Biochemist: The target is Fc receptor-like protein 3 from Monodon monoceros, with this sequence: VPVSQPVLTLRAPRAQTVVGDMMELHCEAQRGSPPIWYHFYHEDVSLGSSSSPFGRGASFNLLLTAEHSGNYFCEADNGQGFQRSNTVSLTVRVPVSQPVLTL

The starting minibinder is: MEIWEIIAIKREGEEIMESDLENLLRSAGVRAEARWDPRSNAFTVKIWVKNKEEAKEALKLVKEELGEYFDSARVRLLQ

Here is the predicted structure of the unmutated complex.
């Protein structure tokens, strides 16, 4: 059974993500014969892949830097053609240093 | 050298051949081998480059010069 179009979800520890946050990218196709390979992309360049031999989704964990702003998608493939997910945009903030008051 | 793969989804109604992709990349000094995959409606193009940055530059070139023929394109590491 070929894979269906997967859904990419970004799971972050806070609503406004910052450098140093650990983000989980989760990709899941509702249909498709296992095993299903999931490939994760940032700005059209692969970040890596993960397989789901028995389940319907896979995750990729990413430690955020300023370079990780931009567009993300994933791709599901079980050898019978691949399907591309929705695109999710992310903006990664650089935390502002607290001023130190010396008296 | 590393081997990367560009995957380019052909836009419906456009006529483009494996050689068009190979010739473009070779003209920029990039060794390339393109194949048509009818199951995914996509070209897969192996490219031999030094690193990730060169792979990104090759992808950019394909998008800039042949982007009208494709719905999308991306690049991933093979070796």
């Amino acid at each position: 059974v070929p894979v269906s179009q997967p859904v990419l979800t970004l799971r972050a520890p806070r609503a406004q993500t910052v450098v140093g946050d650990m983000m989980e990218l989760h990709c899941e196709a509702q249909r498709g014969s296992p095993p299903i390979w999931y490939h994760f992309y940032h700005e059209d360049v692969s970040l890596g892949s993960s397989s789901s031999p028995f389940g319907r989704g896979a995750s990729f964990n990413l430690l955020l830097t300023a370079e990780h702003s931009g567009n993300y998608f994933c791709e599901a493939d079980n050898g019978q053609g691949f399907q591309r997910s929705n695109t999710v945009s992310l903006t990664v903030r650089v935390p502002v240093s607290q001023p130190v008051l010396t008296l | 050298m590393e081997i990367w793969e560009i995957i380019a989804i052909k836009r419906e109604g456009e006529e483009i051949m494996e050689s068009d992709l190979e010739n473009l990349l070779r003209s920029a000094g990039v060794r390339a081998e393109a194949r048509w995959d009818p199951r995914s409606n996509a070209f897969t193009v192996k490219i031999w480059v030094k690193n990730k940055e060169e792979a990104k530059e090759a992808l950019k070139l394909v998008k800039e010069e042949l982007g009208e023929y494709f719905d999308s394109a991306r690049v991933r590491l093979l070796q």

Structural biologist: Every structure and outcome here is a prediction, and none comes from measurement.

Biochemist: The first round is W4Y, in the binder's first strand, where tryptophan grazes the target's V45 and S46. What happens to predicted affinity?

Structural biologist: It falls. Tyrosine makes no lasting contact, perhaps because its smaller ring falls short. The starting design remains the parent sequence, the best so far and the basis for the next round.

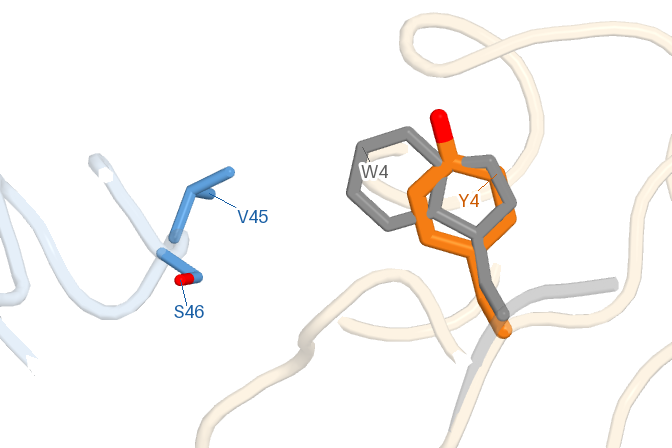
W4Y beside target V45 and S46, with the old side chain gray, the new one orange and target residues blue. Here and below, any dashes link polar atoms that lie close in one sampled model; only those that persist from model to model count as bonds in the text.

Biochemist: In the binder's second helix, L59 rests against target D44. In its fourth strand, R76 hydrogen-bonds to target H39 and leans on Y41. Is L59A + R76Y a predicted upgrade?

Structural biologist: No, it's a large downgrade, with no reliable placement on the target. Alanine removes bulk and tyrosine removes a positive charge, but their effects can't be separated.

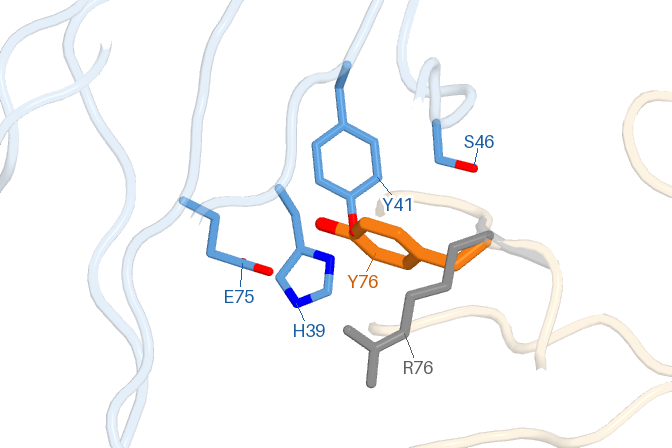
R76Y overlaid on the earlier design's pose, with target H39, Y41, S46 and E75.

Biochemist: L59E + A73V changes that leucine again, plus a fourth-strand alanine that brushes target D44. Does it weaken modelled binding?

Structural biologist: Yes, greatly, and the pose is again uncertain. Glutamate may repel the negatively charged D44, though the larger valine could also be responsible.

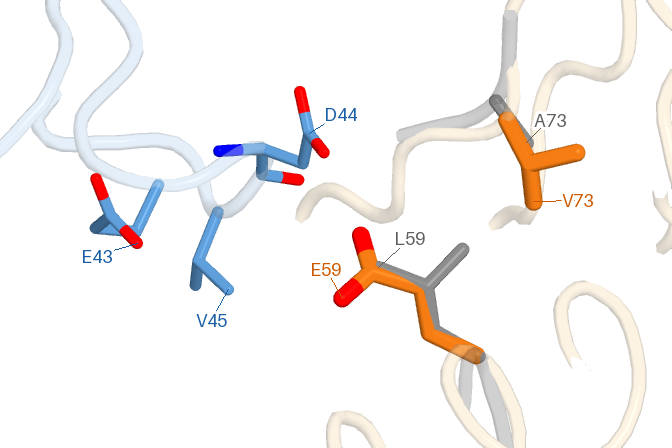
L59E + A73V overlaid on the earlier design's pose, with target E43, D44 and V45.

Biochemist: The binder's loop residue R39 hydrogen-bonds to the backbone of target G79, while T44, in its third strand, has no stable contact. Summarise the predicted consequence of R39K + T44I.

Structural biologist: Enhanced binding, so both substitutions enter the parent sequence. Lysine lies against target Q80, and isoleucine just reaches target F82. A hydrophobic group beside that ring may help, but neither substitution can take the credit alone.

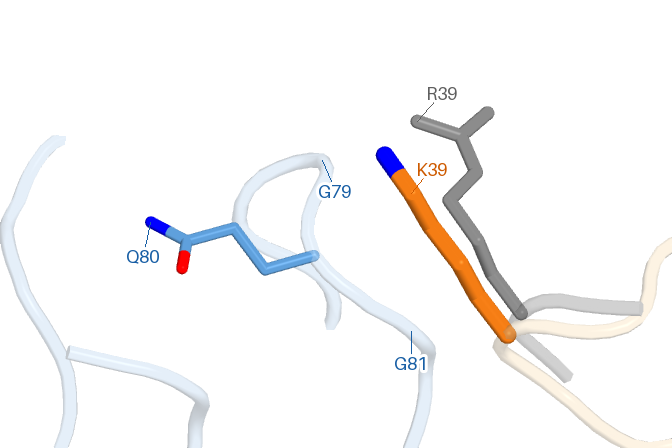
R39K beside target G79, Q80 and G81.

Biochemist: That lysine lies against Q80, and binder V75, in the fourth strand, contacts target V45 and forms backbone hydrogen bonds with D44 and S46. What does K39H + V75T do to computed affinity?

Structural biologist: It falls. Threonine keeps valine's contacts, but the new histidine only skims target G81, and binder S40 loses a hydrogen bond to the backbone of target F82. The loop may be disturbed, or polar threonine may suit V45 less well.

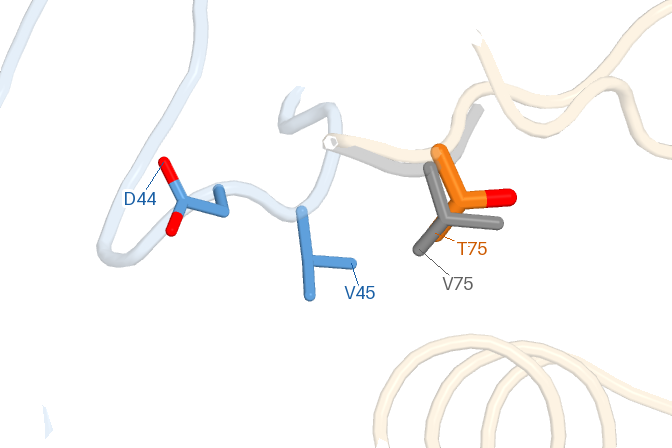
V75T beside target D44 and V45.

Biochemist: Back to binder W4 and its light touch on target V45 and S46. Is W4T expected to improve on the parent sequence?

Structural biologist: No, it's a downgrade. Like tyrosine, threonine loses the contact, suggesting that tryptophan's size matters, whether for reaching the target or supporting the binder's fold.

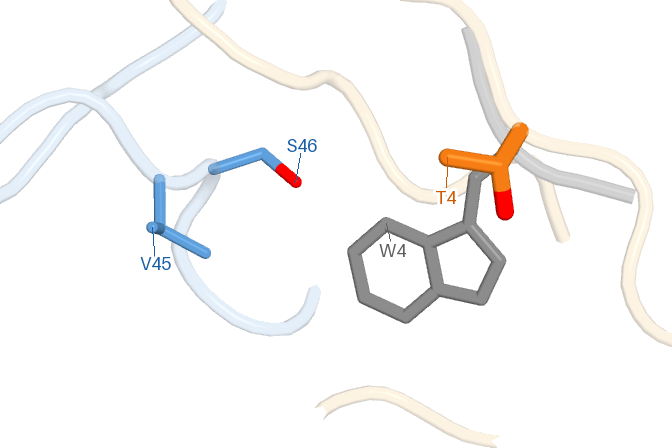
W4T beside target V45 and S46.

Biochemist: In the parent sequence, binder R76 lies against target H39 and Y41, hydrogen-bonds to H39 and forms a salt bridge with E75. Does R76W weaken predicted binding?

Structural biologist: Yes, it does. Tryptophan keeps only the packing against H39. Arginine probably fits because it offers both a flat surface for the rings and a charge for E75.

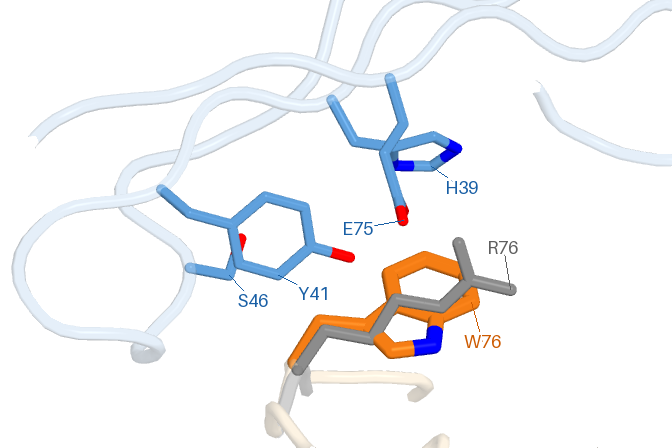
R76W with target H39, Y41, S46 and E75.

Biochemist: Binder K63, in the second helix, forms a salt bridge with target D44. Fourth-strand R74 contacts target Y41, D44 and F73 and pairs with E75, but sits near the like-charged R84. What is the predicted effect of K63G + R74K?

Structural biologist: Sharply reduced binding, without a trustworthy pose. Glycine can't make the salt bridge and tends to loosen helices, while lysine lacks arginine's flat tip. Either could contribute.

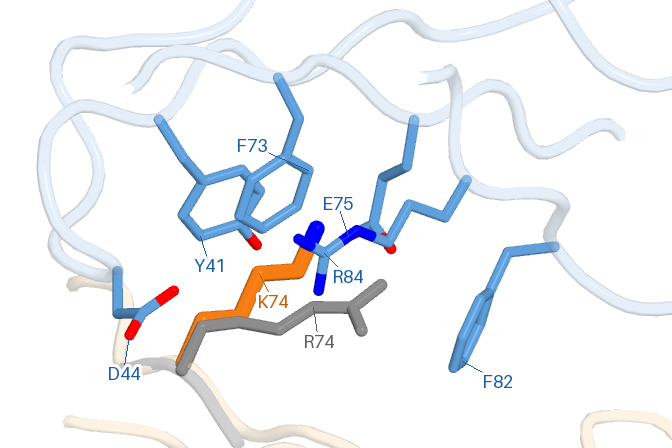
R74K overlaid on the earlier design's pose, with target Y41, D44, F73, E75, F82 and R84.

Biochemist: Now L59M alone, replacing the binder leucine against target D44. What happens to modelled affinity?

Structural biologist: It holds steady, so leucine stays. Methionine makes the same contact, suggesting that a similarly sized hydrophobic side chain suffices.

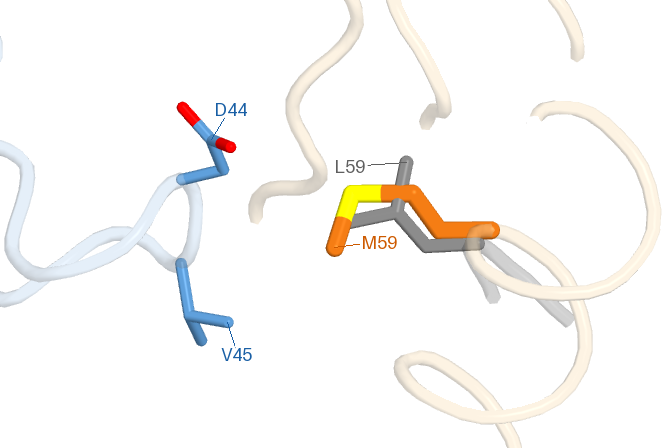
L59M beside target D44 and V45.

Biochemist: R74Y replaces the binder arginine that sits among target Y41, D44 and F73, bridged to E75 and close to R84. Is that a predicted upgrade?

Structural biologist: Yes, a large one, and it joins the parent sequence. Tyrosine keeps those packing partners, lies against E75 and hydrogen-bonds to it. Its ring likely suits the aromatic neighbours, and it removes the repulsion with R84 that lysine would presumably retain. The gain comes even though binder R76 loses its hydrogen bond to target H39.

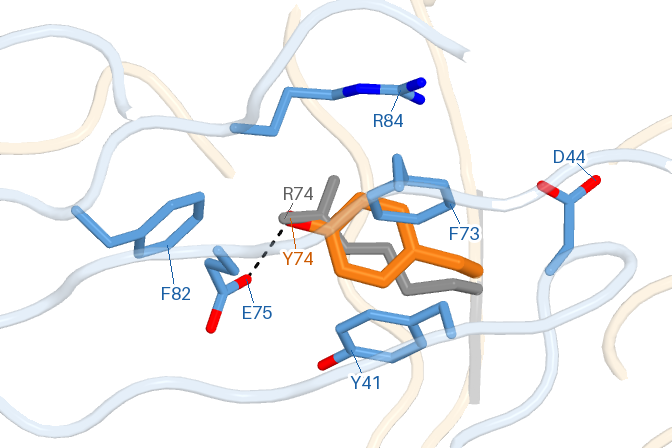
R74Y with target Y41, D44, F73, E75, F82 and R84.

Biochemist: K63Y swaps the binder lysine paired with target D44. Does it weaken computed binding?

Structural biologist: Yes, severely. Tyrosine finds no consistent partner on the target. Together with the glycine-containing variant, this suggests that the salt bridge is important.

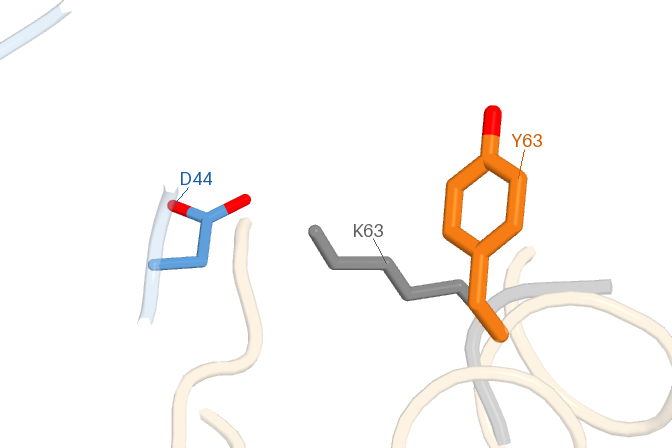
K63Y beside target D44.

Biochemist: The binder's loop residue S40 touches target F82 and hydrogen-bonds to its backbone. Sum up the prediction for S40T.

Structural biologist: Much reduced binding. Threonine still touches F82, but the hydrogen bond goes, as do binder K39's contact with Q80 and binder A42's with F82. The extra methyl group probably nudges a closely fitted loop out of place.

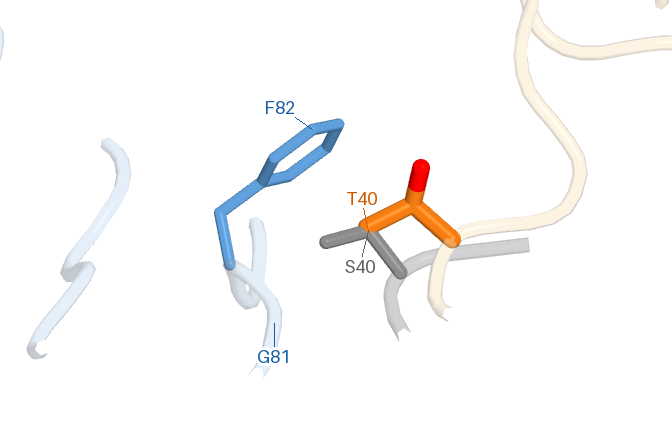
S40T beside target G81 and F82.

Biochemist: K52, in the binder's second helix, makes a glancing contact with target V45. How does predicted affinity respond to K52E?

Structural biologist: It holds steady, and the parent sequence is unchanged. Glutamate settles against V45, an uncharged partner, which may be why reversing the charge matters little.

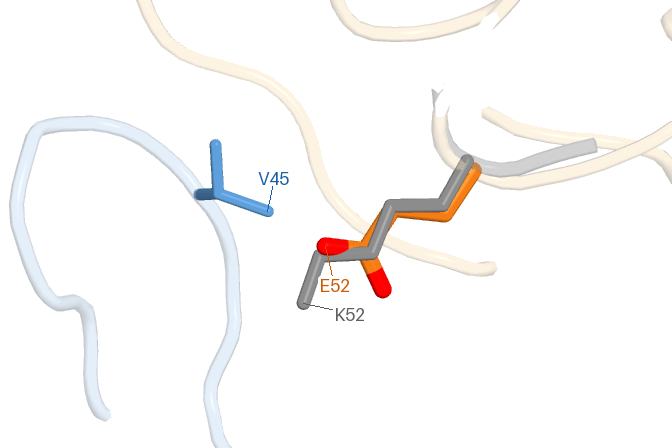
K52E beside target V45.

Biochemist: Binder I44 sits at the fringe of target F82. Is I44V an upgrade in the predictions?

Structural biologist: No, it's a sideways move, so isoleucine stays. Valine also brushes F82 and seems an adequate hydrophobic stand-in. Binder I9 loses its contact with F82, and binder L77 its backbone hydrogen bond to target S46, at no apparent cost.

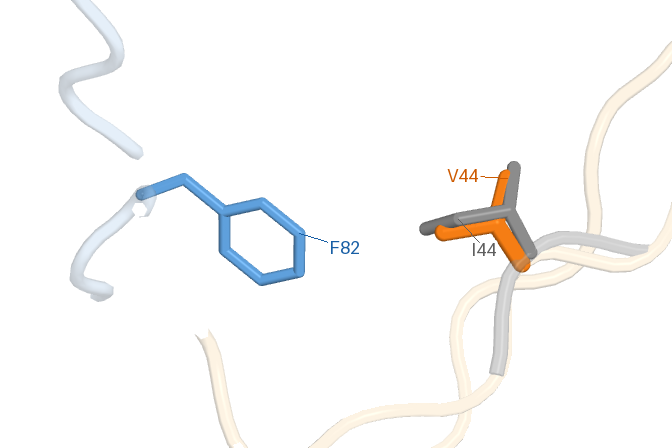
I44V beside target F82.

Biochemist: I7, in the binder's first strand, presses against target F82. Does I7S weaken predicted binding?

Structural biologist: No, it strengthens it, and serine enters the parent sequence. It only grazes target E75 and F82, and binder L77's hydrogen bond to S46 disappears, so the contacts don't explain the gain. A smaller side chain might relieve crowding.

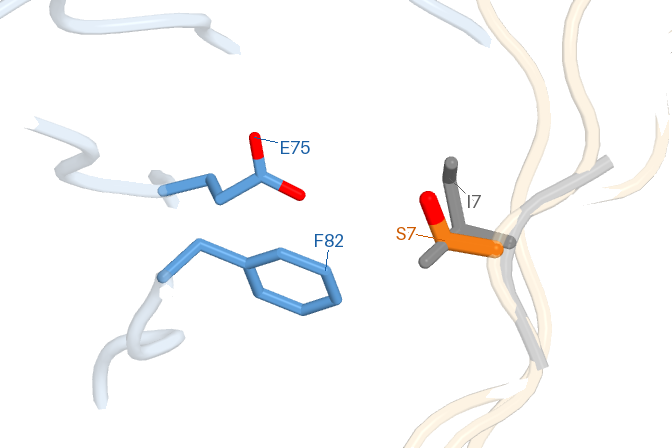
I7S beside target E75 and F82.

Biochemist: And what is the expected consequence of S7F, replacing that serine and its faint contacts with E75 and F82?

Structural biologist: Reduced binding. Phenylalanine packs against F82, while binder R76 gains hydrogen bonds to target H39 and Y41 and contact with S46. Those additions don't account for the decline, but serine outperforming both larger residues suggests that bulk is unwelcome here.

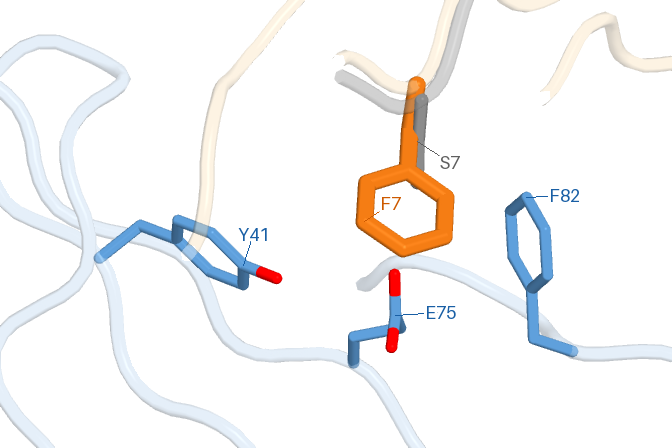
S7F with target Y41, E75 and F82.

Biochemist: K56, in the binder's second helix, lies along target V45. What happens to computed affinity with K56I?

Structural biologist: It holds steady, so lysine stays. Isoleucine keeps the contact, probably supplying the same sort of hydrocarbon surface as lysine's stem.

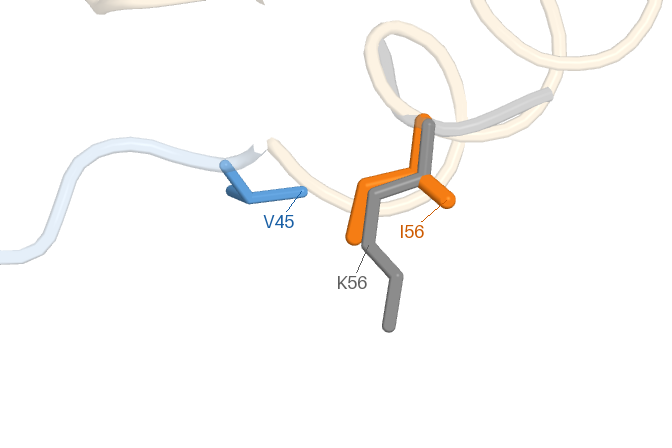
K56I beside target V45.

Biochemist: Which design comes out best overall?

Structural biologist: The one carrying I7S + R39K + T44I + R74Y. It is predicted to bind far better than the start, with a confidently modelled interface. Its sequence is: MEIWEISAIKREGEEIMESDLENLLRSAGVRAEARWDPKSNAFIVKIWVKNKEEAKEALKLVKEELGEYFDSAYVRLLQ

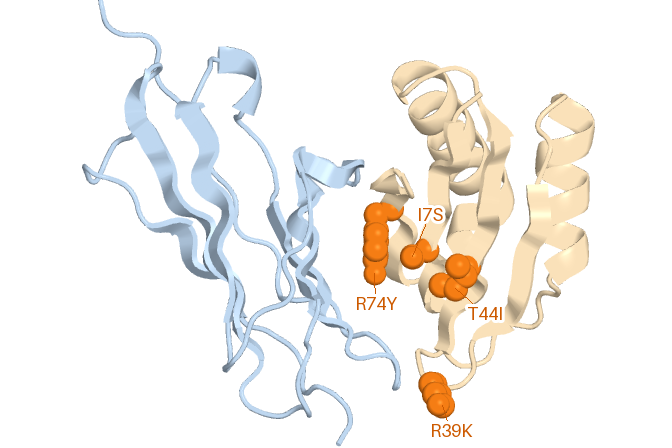
The whole final complex, with the target pale blue, the binder pale orange and side chains that differ from the start as orange spheres.

Biochemist: So what does this target want from a binder?

Structural biologist: The predictions favor an interface built on the binder's fourth strand. V75 pairs through its backbone with target D44 and S46. Beside it, position 74 favors tyrosine, a neutral ring that meets target Y41 and F73 and hydrogen-bonds to E75. Position 76 favors arginine, lying against target H39 and Y41 and pairing with E75.

On one flank, target D44 is best served by binder K63's positive charge, with leucine or methionine at 59. On the other, target F82 favors serine at binder position 40 for the backbone hydrogen bond, and a small residue at 7. Binder I9, A42 and isoleucine or valine at 44 surround that ring, while K39 meets target Q80. Tryptophan is preferred at binder position 4, whereas 52 and 56, beside target V45, tolerate the changes tried.

The predictions argue against removing the charge at binder 63 or 76, branching at 40, bulk at 7 and shrinking W4. Alanine or glutamate at 59 is suspect too, though each appears only alongside another substitution. Extra contacts alone don't guarantee better predicted binding.